# An antibody against a Novosphingobium monooxygenase

A largely helical surface that mixes greasy, polar and charged side chains poses a chemical problem: a binder must cover the hydrophobic patches without stranding polar groups away from water. Here that surface belongs to an antibiotic biosynthesis monooxygenase from Novosphingobium, and the binder is an antibody Fv. All structures and effects come from computation, not experiment.

Target: MILVIGTFRIPPENLALALPLAERVVHATRAEDGCIAYSYAQDLLDPGLIHVSEKWRDRAALDAHFKTAHMQAWITERASLALHDRAIRVFESDEGVAV

Starting design: VH: EVQLVESGGGLIQPGGSLRLSCVVSGFTLSNYAMSWIRQAPGKGLEWVSVILGTGITRYADSVKGRFTISRDSSQNTLYLQMNSLRAEDTAVYYCARLLGGDTAWGQGTLVTVSS VL: DIQMTQSPSPLSASVGDRVTITCQASQDIIRALNWYQQKPGKAPKLLIHDASSLQAGVPSRFSGSGSGTDFTFTISSLQPEDIATYYCQQLDYLPFTFGGGTKVEIK

A model of the two together, with the target as the first chain:
Amino acid sequence: MILVIGTFRIPPENLALALPLAERVVHATRAEDGCIAYSYAQDLLDPGLIHVSEKWRDRAALDAHFKTAHMQAWITERASLALHDRAIRVFESDEGVAV
Amino acid sequence: EVQLVESGGGLIQPGGSLRLSCVVSGFTLSNYAMSWIRQAPGKGLEWVSVILGTGITRYADSVKGRFTISRDSSQNTLYLQMNSLRAEDTAVYYCARLLGGDTAWGQGTLVTVSS
Amino acid sequence: DIQMTQSPSPLSASVGDRVTITCQASQDIIRALNWYQQKPGKAPKLLIHDASSLQAGVPSRFSGSGSGTDFTFTISSLQPEDIATYYCQQLDYLPFTFGGGTKVEIK
């Protein structure tokens, strides 16, 4: 199982333009085969800081995700709206245990 | 089938204006980000401008304030209005949809800016 | 702007040789990198997107690898039809800058 965890930043002047585009990529990605969880969330104390939490069945599912038209469109859109300071890491993991 | 066809290139004097067109087929233009990319003779590739599906535009610093990217969705046509042309704007201009494995380029149109 | 430093700038090799081209970004671009082939008088042709994803219809002798700042493009066995100029392009931040190009010639 693959976990993708991190953050990125949206400039304040671009928040209203970026959030609908982010919502669209999240919706399309949640429908992909092998996507277990996919979420972007605004930080409670820093509205320009976006938290990323993803869970994928395997590496092949994550690699296929990057080939999708919706992800490739998002790459251009986020660059054009100056999304920056991406600090995102990929982890191999088991399912974990409930707490 | 996806196709992009540029036109409107030619010879123009410094300070002049020219409008490039890119007619697309096989996709709805307004659903995608569209770029102009140029290549000076014997030189490398330079990104020039983008228009997003939302209508948001961005420009390279070298053309900001002089060039305007636009589109006509009813004609499936992308435009580049080039004003205050300089000799260093001489290039082949490509329109492109930069979309991962679905990336598509036109064949380019030559703009020559010379006295 | 992100500077893309591509090397070697010109390259001569023999048919059947392994050819390696590198591209270094001035900052972390993760895997947002394309590789193009361009022949004289033609538009660039996408070979590899997202650093390592081979375009449909592109021969398997072409490959890409890397992440972060250091990227490698490889032709495992150079063919005569591979004579071209090769470019990398980053797609992480505007402007979407290109490397300077590597002209590959048969010696």
């Amino acid at each position: 199982m693959i976990l993708v965890i991190g953050t990125f930043r949206i400039p304040p002047e671009n928040l209203a333009l970026a959030l609908p585009l982010a919502e669209r990529v999240v919706h399309a990605t949640r429908a992909e085969d092998g996507c277990i969880a996919y979420s972007y969330a605004q930080d409670l104390l820093d509205p320009g800081l976006i938290h990323v939490s993803e869970k994928w069945r395997d590496r092949a599912a994550l690699d296929a995700h990057f080939k999708t038209a919706h992800m490739q469109a998002w790459i251009t859109e986020r660059a054009s709206l100056a999304l920056h300071d991406r600090a995102i890491r990929v982890f191999e993991s088991d399912e974990g245990v409930a707490v | 089938e996806v196709q992009l066809v540029e036109s409107g290139g030619g010879l123009i004097q410094p300070g002049g204006s020219l409008r490039l067109s890119c007619v697309v087929s096989g996709f709805t233009l307004s659903n995608y980000a569209m770029s102009w990319i140029r290549q000076a003779p014997g030189k490398g590739l330079e990104w020039v401008s983008v228009i997003l599906g939302t209508g948001i535009t961005r420009y390279a610093d070298s053309v900001k304030g002089r060039f305007t990217i636009s589109r006509d969705s009813s004609q499936n046509t992308l435009y580049l209005q080039m004003n205050s042309l300089r000799a260093e704007d001489t290039a082949v201009y490509y329109c492109a949809r930069l979309l991962g494995g679905d990336t598509a380029w036109g064949q380019g149109t030559l703009v020559t800016v010379s006295s | 702007d992100i500077q893309m430093t591509q090397s070697p700038s010109p390259l001569s090799a023999s048919v059947g040789d392994r050819v390696t081209i590198t591209c270094q970004a001035s900052q972390d671009i993760i895997r947002a990198l394309n590789w193009y082939q361009q022949k004289p008088g033609k538009a660039p042709k996408l070979l590899i997107h997202d650093a390592s994803s081979l375009q449909a219809g592109v021969p398997s002798r072409f490959s890409g690898s890397g992440s972060g700042t250091d990227f490698t493009f490889t032709i495992s066995s150079l063919q005569p039809e591979d004579i071209a100029t090769y470019y990398c392009q980053q797609l992480d931040y505007l402007p979407f800058t290109f490397g300077g190009g590597t002209k590959v010639e048969i010696k």

H: and L: mark the antibody's heavy and light chains, and residues without a prefix are the target's. Numbering is sequential along each chain. Each mutant is built on, and compared with, the best design so far, called the working design.

## The CDR loops around the helical face

What follows from L to I at position H:52, L to G at H:99, R to K at L:31 and D to F at L:92?

Result: Computed binding goes down. In the starting design, H:L52 rests on E77 and S80, H:L99 lies against Q72 and A73, L:R31 sits near the like-charged R59, and L:D92 forms a salt bridge with R86. The mutant has no reliable pose, but losing the H:99 side chain and the L:92 charge may both matter.

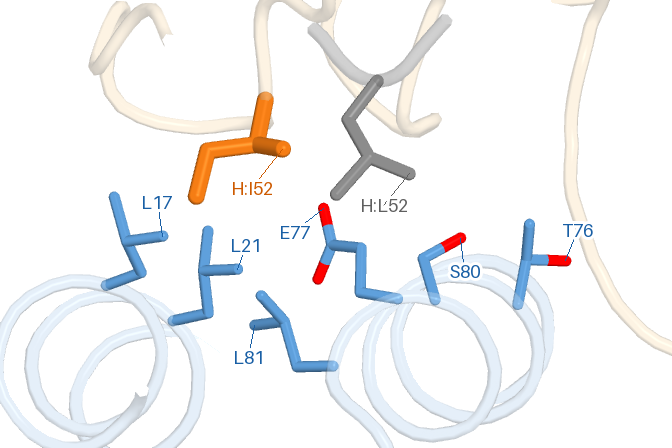
L to I at H:52 near E77 and S80, with the old side chain gray, the new one orange and target residues blue. The close-ups each come from a single predicted structure, whose polar contacts are dashed; only those that persist from model to model count as bonds in the text.

How about L to E at position H:99, G to Y at H:100, I to P at L:30 and L to D at L:91?

Result: The model predicts a loss and cannot place the mutant confidently. H:G100 originally hydrogen-bonds to Q72 through its backbone, L:I30 leans on R86, and L:L91 grazes I75 and A79. Tyrosine may crowd the loop, and aspartate seems a poor neighbor for apolar residues.

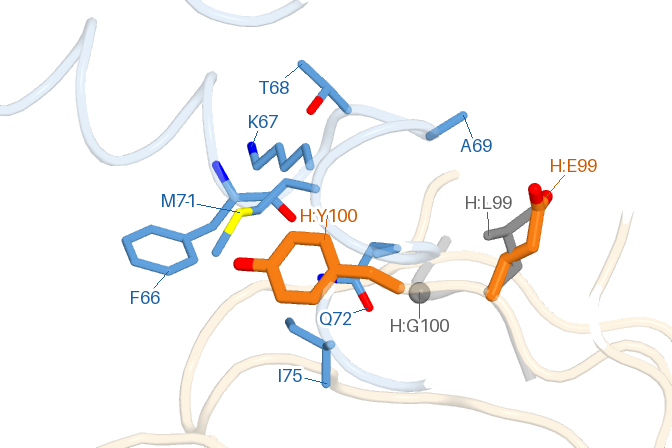
G to Y at H:100 and L to E at H:99, overlaid on the earlier pose near A69 and Q72.

What does R to F at position L:31 do alone?

Result: It is predicted to diminish binding. Removing a positive charge near R59 sounds helpful, yet no dependable pose emerges, and the contacts do not explain the loss.

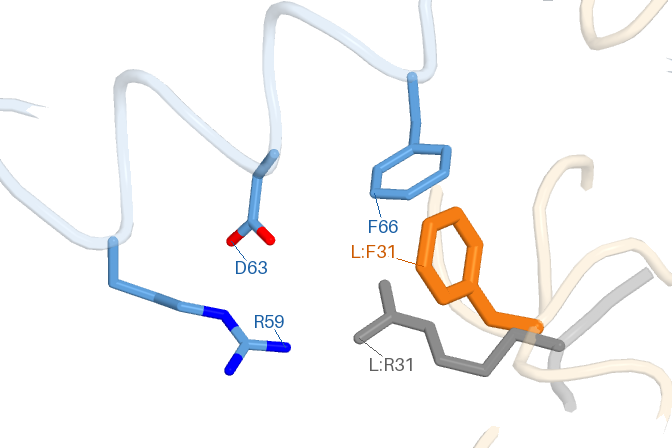
R to F at L:31, overlaid on the earlier pose near R59, D63 and F66.

What if we combine I to F at position H:56, R to N at H:58, S to N at L:53 and L to K at L:91?

Result: This mutant is less likely to bind, by the model, and its placement is uncertain. H:I56 normally meets L17, H:R58 hydrogen-bonds to the S80 backbone, and L:S53 only brushes K67. Asparagine may be too short to replace arginine, while lysine brings a charge toward I75.

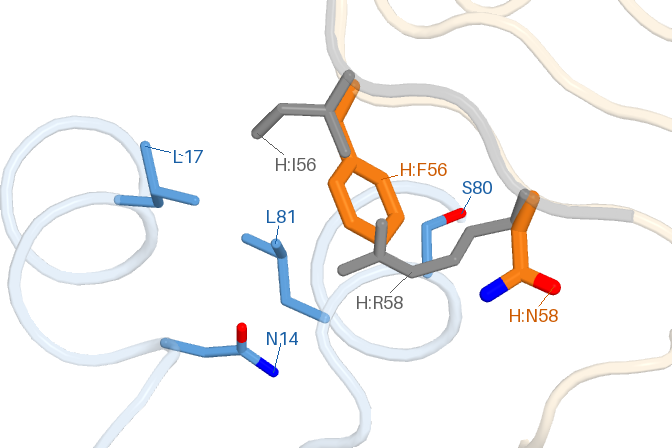
I to F at H:56 and R to N at H:58, overlaid on the earlier pose near L17 and S80.

What comes of V to T at position H:50, L to F at L:91, Y to S at L:93 and F to L at L:96?

Result: A predicted loss, with no trustworthy pose. H:V50 lies at the edge of T76 and S80, L:Y93 covers H84, and L:F96 covers T76 and A79. Giving up both rings plausibly thins the packing.

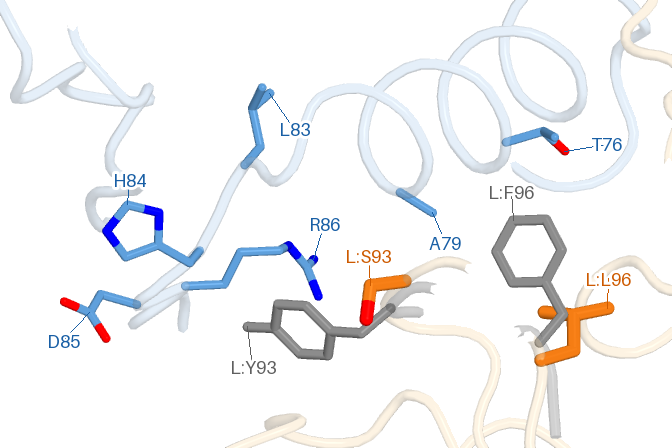
Y to S at L:93 and F to L at L:96, near T76, A79 and H84.

## CDR-H3 and the loops beside it

What is the effect of L to Q at position H:99?

Result: The mutation is predicted to boost binding, and H:Q99 enters the working design. Glutamine keeps leucine's packing against Q72 and A73 and adds a hydrogen bond to the A69 backbone. L:R31 also settles against F66. A neutral amide seems to suit a spot offering both packing and a polar partner.

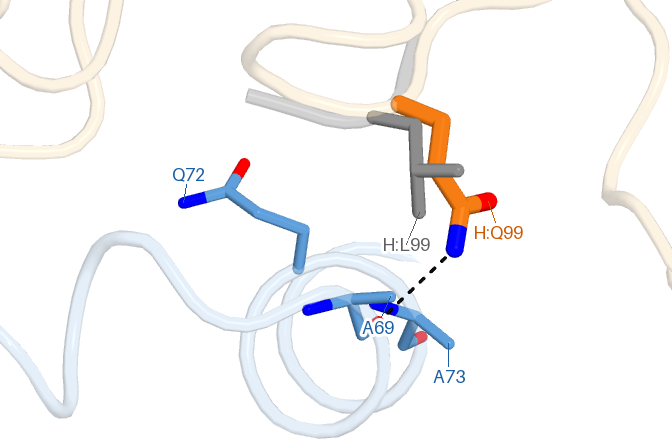
L to Q at H:99, beside A69, Q72 and A73.

How does the design respond to L to I at position H:52, G to D at H:100, I to V at L:30 and L to H at L:91?

Result: Computed binding drops sharply, and the pose is unresolved. The mutations disturb residues facing E77, Q72, R86 and I75 at once. Replacing glycine may distort the backbone that meets Q72, but its share is unknown.

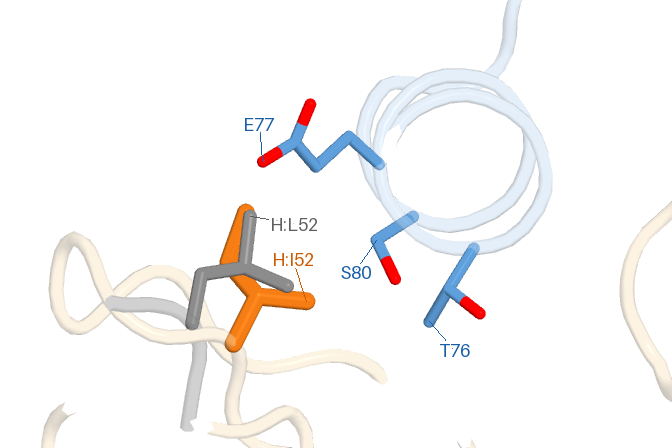
L to I at H:52, beside T76, E77 and S80.

What about R to Y at position H:58, Q to G at H:99 and D to F at L:92?

Result: The predicted loss is large, with no settled pose. Glycine lacks the amide that reaches A69, and tyrosine replaces the arginine bonded to S80. Phenylalanine cannot form the salt bridges that L:D92 now makes with R78 and R86.

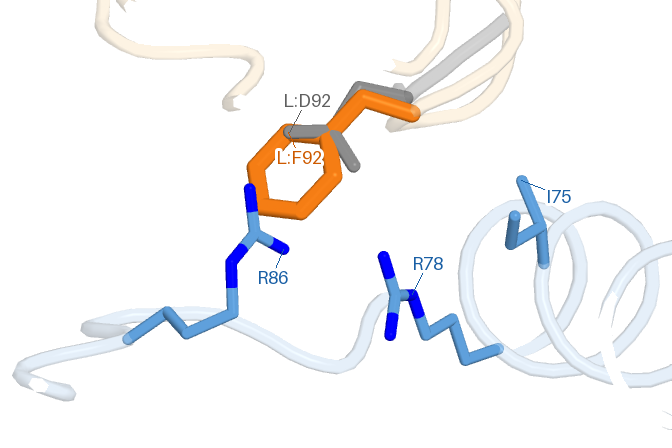
D to F at L:92, overlaid on the earlier pose near R78 and R86.

What happens with R to K at position H:58, G to K at H:100 and Y to F at L:93?

Result: By the model, binding is far less likely, and the mutant cannot be positioned reliably. Lysine keeps the H:58 charge but lacks arginine's broad hydrogen-bonding group, and phenylalanine drops a hydroxyl near H84. These mild changes accompany a long side chain at H:100, so none can be judged separately.

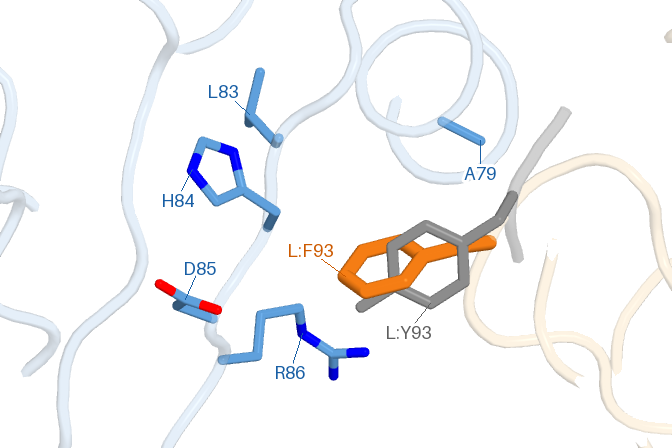
Y to F at L:93, near L83, H84 and D85.

## The light chain opposite I75

Where do R to F at position L:31, A to V at L:32, D to E at L:92 and F to W at L:96 lead?

Result: Computed binding goes up, and all four mutations join the working design. L:F31 keeps the contact with F66, shedding both arginine's proximity to R59 and its salt bridge with D63. L:V32 reaches I75, where alanine had no steady contact. L:E92 pairs with R78 but no longer R86, and L:W96 still covers T76 and A79.

Fuller hydrophobic packing is a plausible cause, though no mutation is isolated. Since L:F31 alone gave a predicted loss earlier, its value may depend on its surroundings.

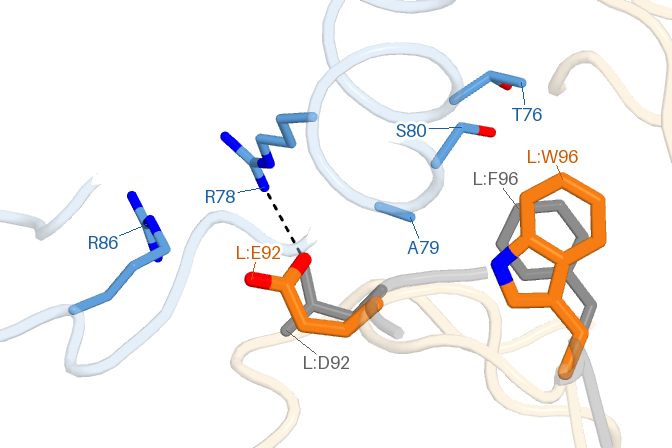
D to E at L:92 and F to W at L:96, near T76, R78, A79 and R86.

## CDR-H2 and the region around Q72

What do L to R at position H:52, I to D at H:56 and R to S at H:58 do together?

Result: They are predicted to diminish binding greatly, leaving no credible pose. Arginine might pair with E77, but aspartate puts a charge beside the greasy L17, and serine probably cannot reach the S80 backbone.

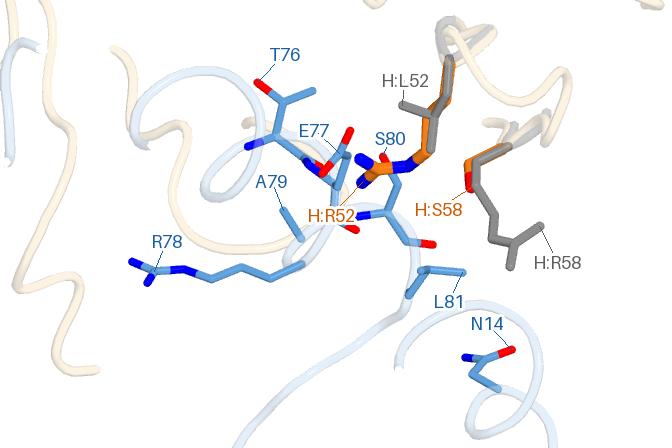
L to R at H:52 and R to S at H:58, overlaid on the earlier pose near E77 and S80.

What if the mutations are L to Y at position H:52, I to D at H:56 and D to G at L:50?

Result: Computed binding falls steeply, and the pose remains in doubt. Aspartate again replaces the residue facing L17, tyrosine adds bulk near E77 and S80, and glycine removes the side chain of L:D50, which hydrogen-bonds to Q72. Any of these could contribute.

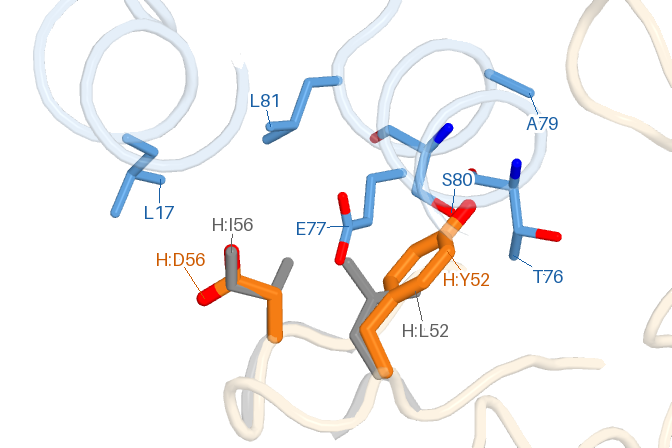
L to Y at H:52 and I to D at H:56, overlaid on the earlier pose near L17, E77 and S80.

How does the design fare with G to N at position H:100, V to W at L:32 and D to H at L:50?

Result: A large predicted loss. H:N100 retains the backbone bond to Q72, and L:W32 touches F66 as well as I75. L:H50 trades the Q72 hydrogen bond for one to the F66 backbone and lies against that residue. These contacts do not account for the drop, so added contact is no guarantee of better fit.

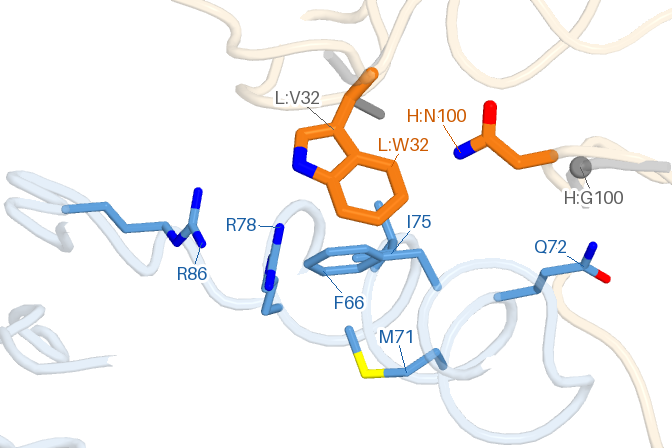
V to W at L:32 and G to N at H:100, near F66, Q72 and I75.

## The flanks at L21 and R86

What follows from L to V at position H:52, G to V at H:55 and I to D at L:30?

Result: The model predicts a gain, and the working design takes all three. H:V52 keeps E77 and S80 and also meets L21, while H:V55 skims L17, where glycine had no lasting contact. L:D30 turns packing against R86 into a salt bridge, though L:L94 loses touch with S80. The smaller H:52 side chain may let the loop sit closer, but the credit cannot be divided.

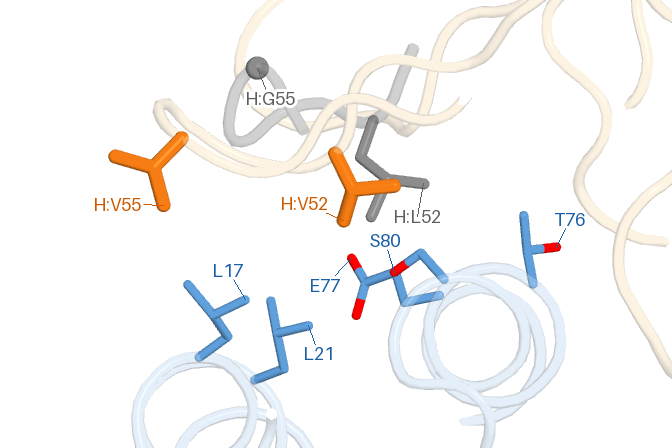
L to V at H:52 and G to V at H:55, near L17, L21, E77 and S80.

What about V to L at position H:52, G to K at H:101, L to A at L:91 and Y to F at L:93?

Result: This mutant is much less likely to bind, by the model. H:L52 holds only E77, and H:K101 loses glycine's backbone bond to Q72, merely brushing it and K67. L:F93 loosens on H84, while L:A91 stays as marginal as leucine.

Elsewhere, H:R58 stops packing against S80 and L:F31 leaves I75, which it had come to touch. H:I56 gains L81, and H:G100 and L:D50 bond to Q72, but this apparently does not compensate.

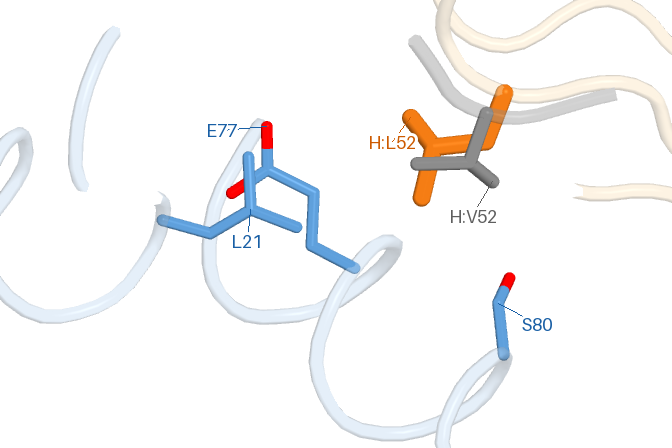
V to L at H:52, beside L21, E77 and S80.

What does D to Y at position L:30 do?

Result: Computed binding is essentially unchanged, so the working design keeps L:D30. Tyrosine exchanges the salt bridge for packing against R86 and a hydrogen bond to its backbone. Either way of engaging this arginine seems to serve.

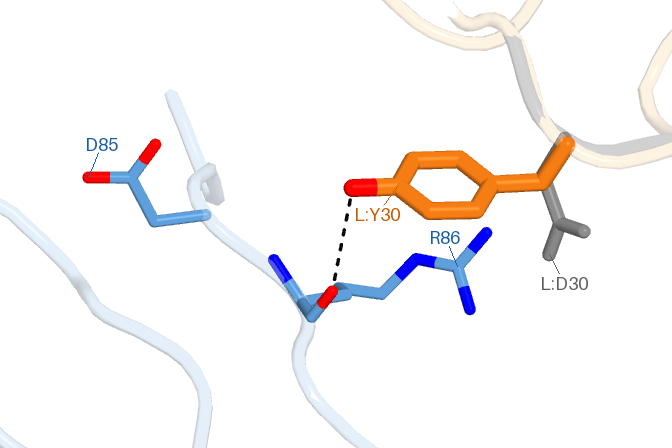
D to Y at L:30, beside D85 and R86.

## The whole interface

The best design carries H:V52, H:V55, H:Q99, L:D30, L:F31, L:V32, L:E92 and L:W96. Its interface is modelled with confidence, and it is predicted to bind far better than the start.

Final design: VH: EVQLVESGGGLIQPGGSLRLSCVVSGFTLSNYAMSWIRQAPGKGLEWVSVIVGTVITRYADSVKGRFTISRDSSQNTLYLQMNSLRAEDTAVYYCARLQGGDTAWGQGTLVTVSS VL: DIQMTQSPSPLSASVGDRVTITCQASQDIDFVLNWYQQKPGKAPKLLIHDASSLQAGVPSRFSGSGSGTDFTFTISSLQPEDIATYYCQQLEYLPWTFGGGTKVEIK

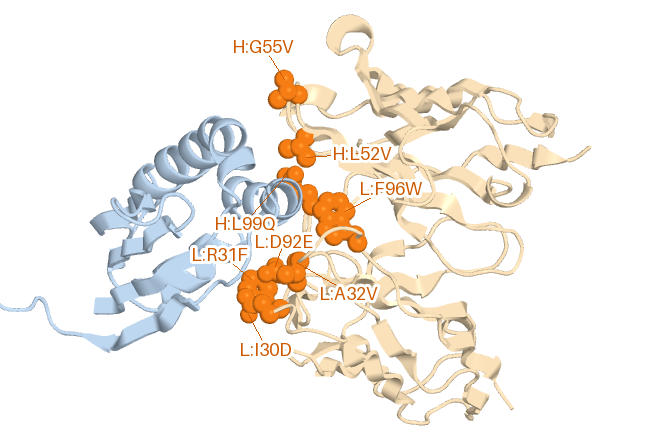
The final complex, with the target pale blue, the binder pale orange and side chains that differ from the start as orange spheres.

The predictions favor hydrophobic cover along the helices: L:F31 on F66 and I75, L:V32 on I75, L:W96 on T76 and A79, and L:L94 on A79. Compact aliphatic side chains suit H:52 and H:56, facing L21 and L17, while L:Y93 covers H84.

Among polar contacts, they favor an acid at L:92, which in the final model pairs with both R78 and R86, and either aspartate or tyrosine at L:30. H:R58 bonds to the S80 backbone, and the backbones of H:L98 and H:G101 bond to T76 and Q72. Glutamine at H:99 is the only isolated predicted gain, although the final model shows just its packing on Q72 and A73, without the A69 bond.

The predictions argue against replacing the glycines at H:100 and H:101, replacing H:R58, placing a charge at H:56, putting bulky residues at H:52 or L:32, or removing the L:92 acid. Each of these appears only alongside other mutations, so the warnings remain inferences.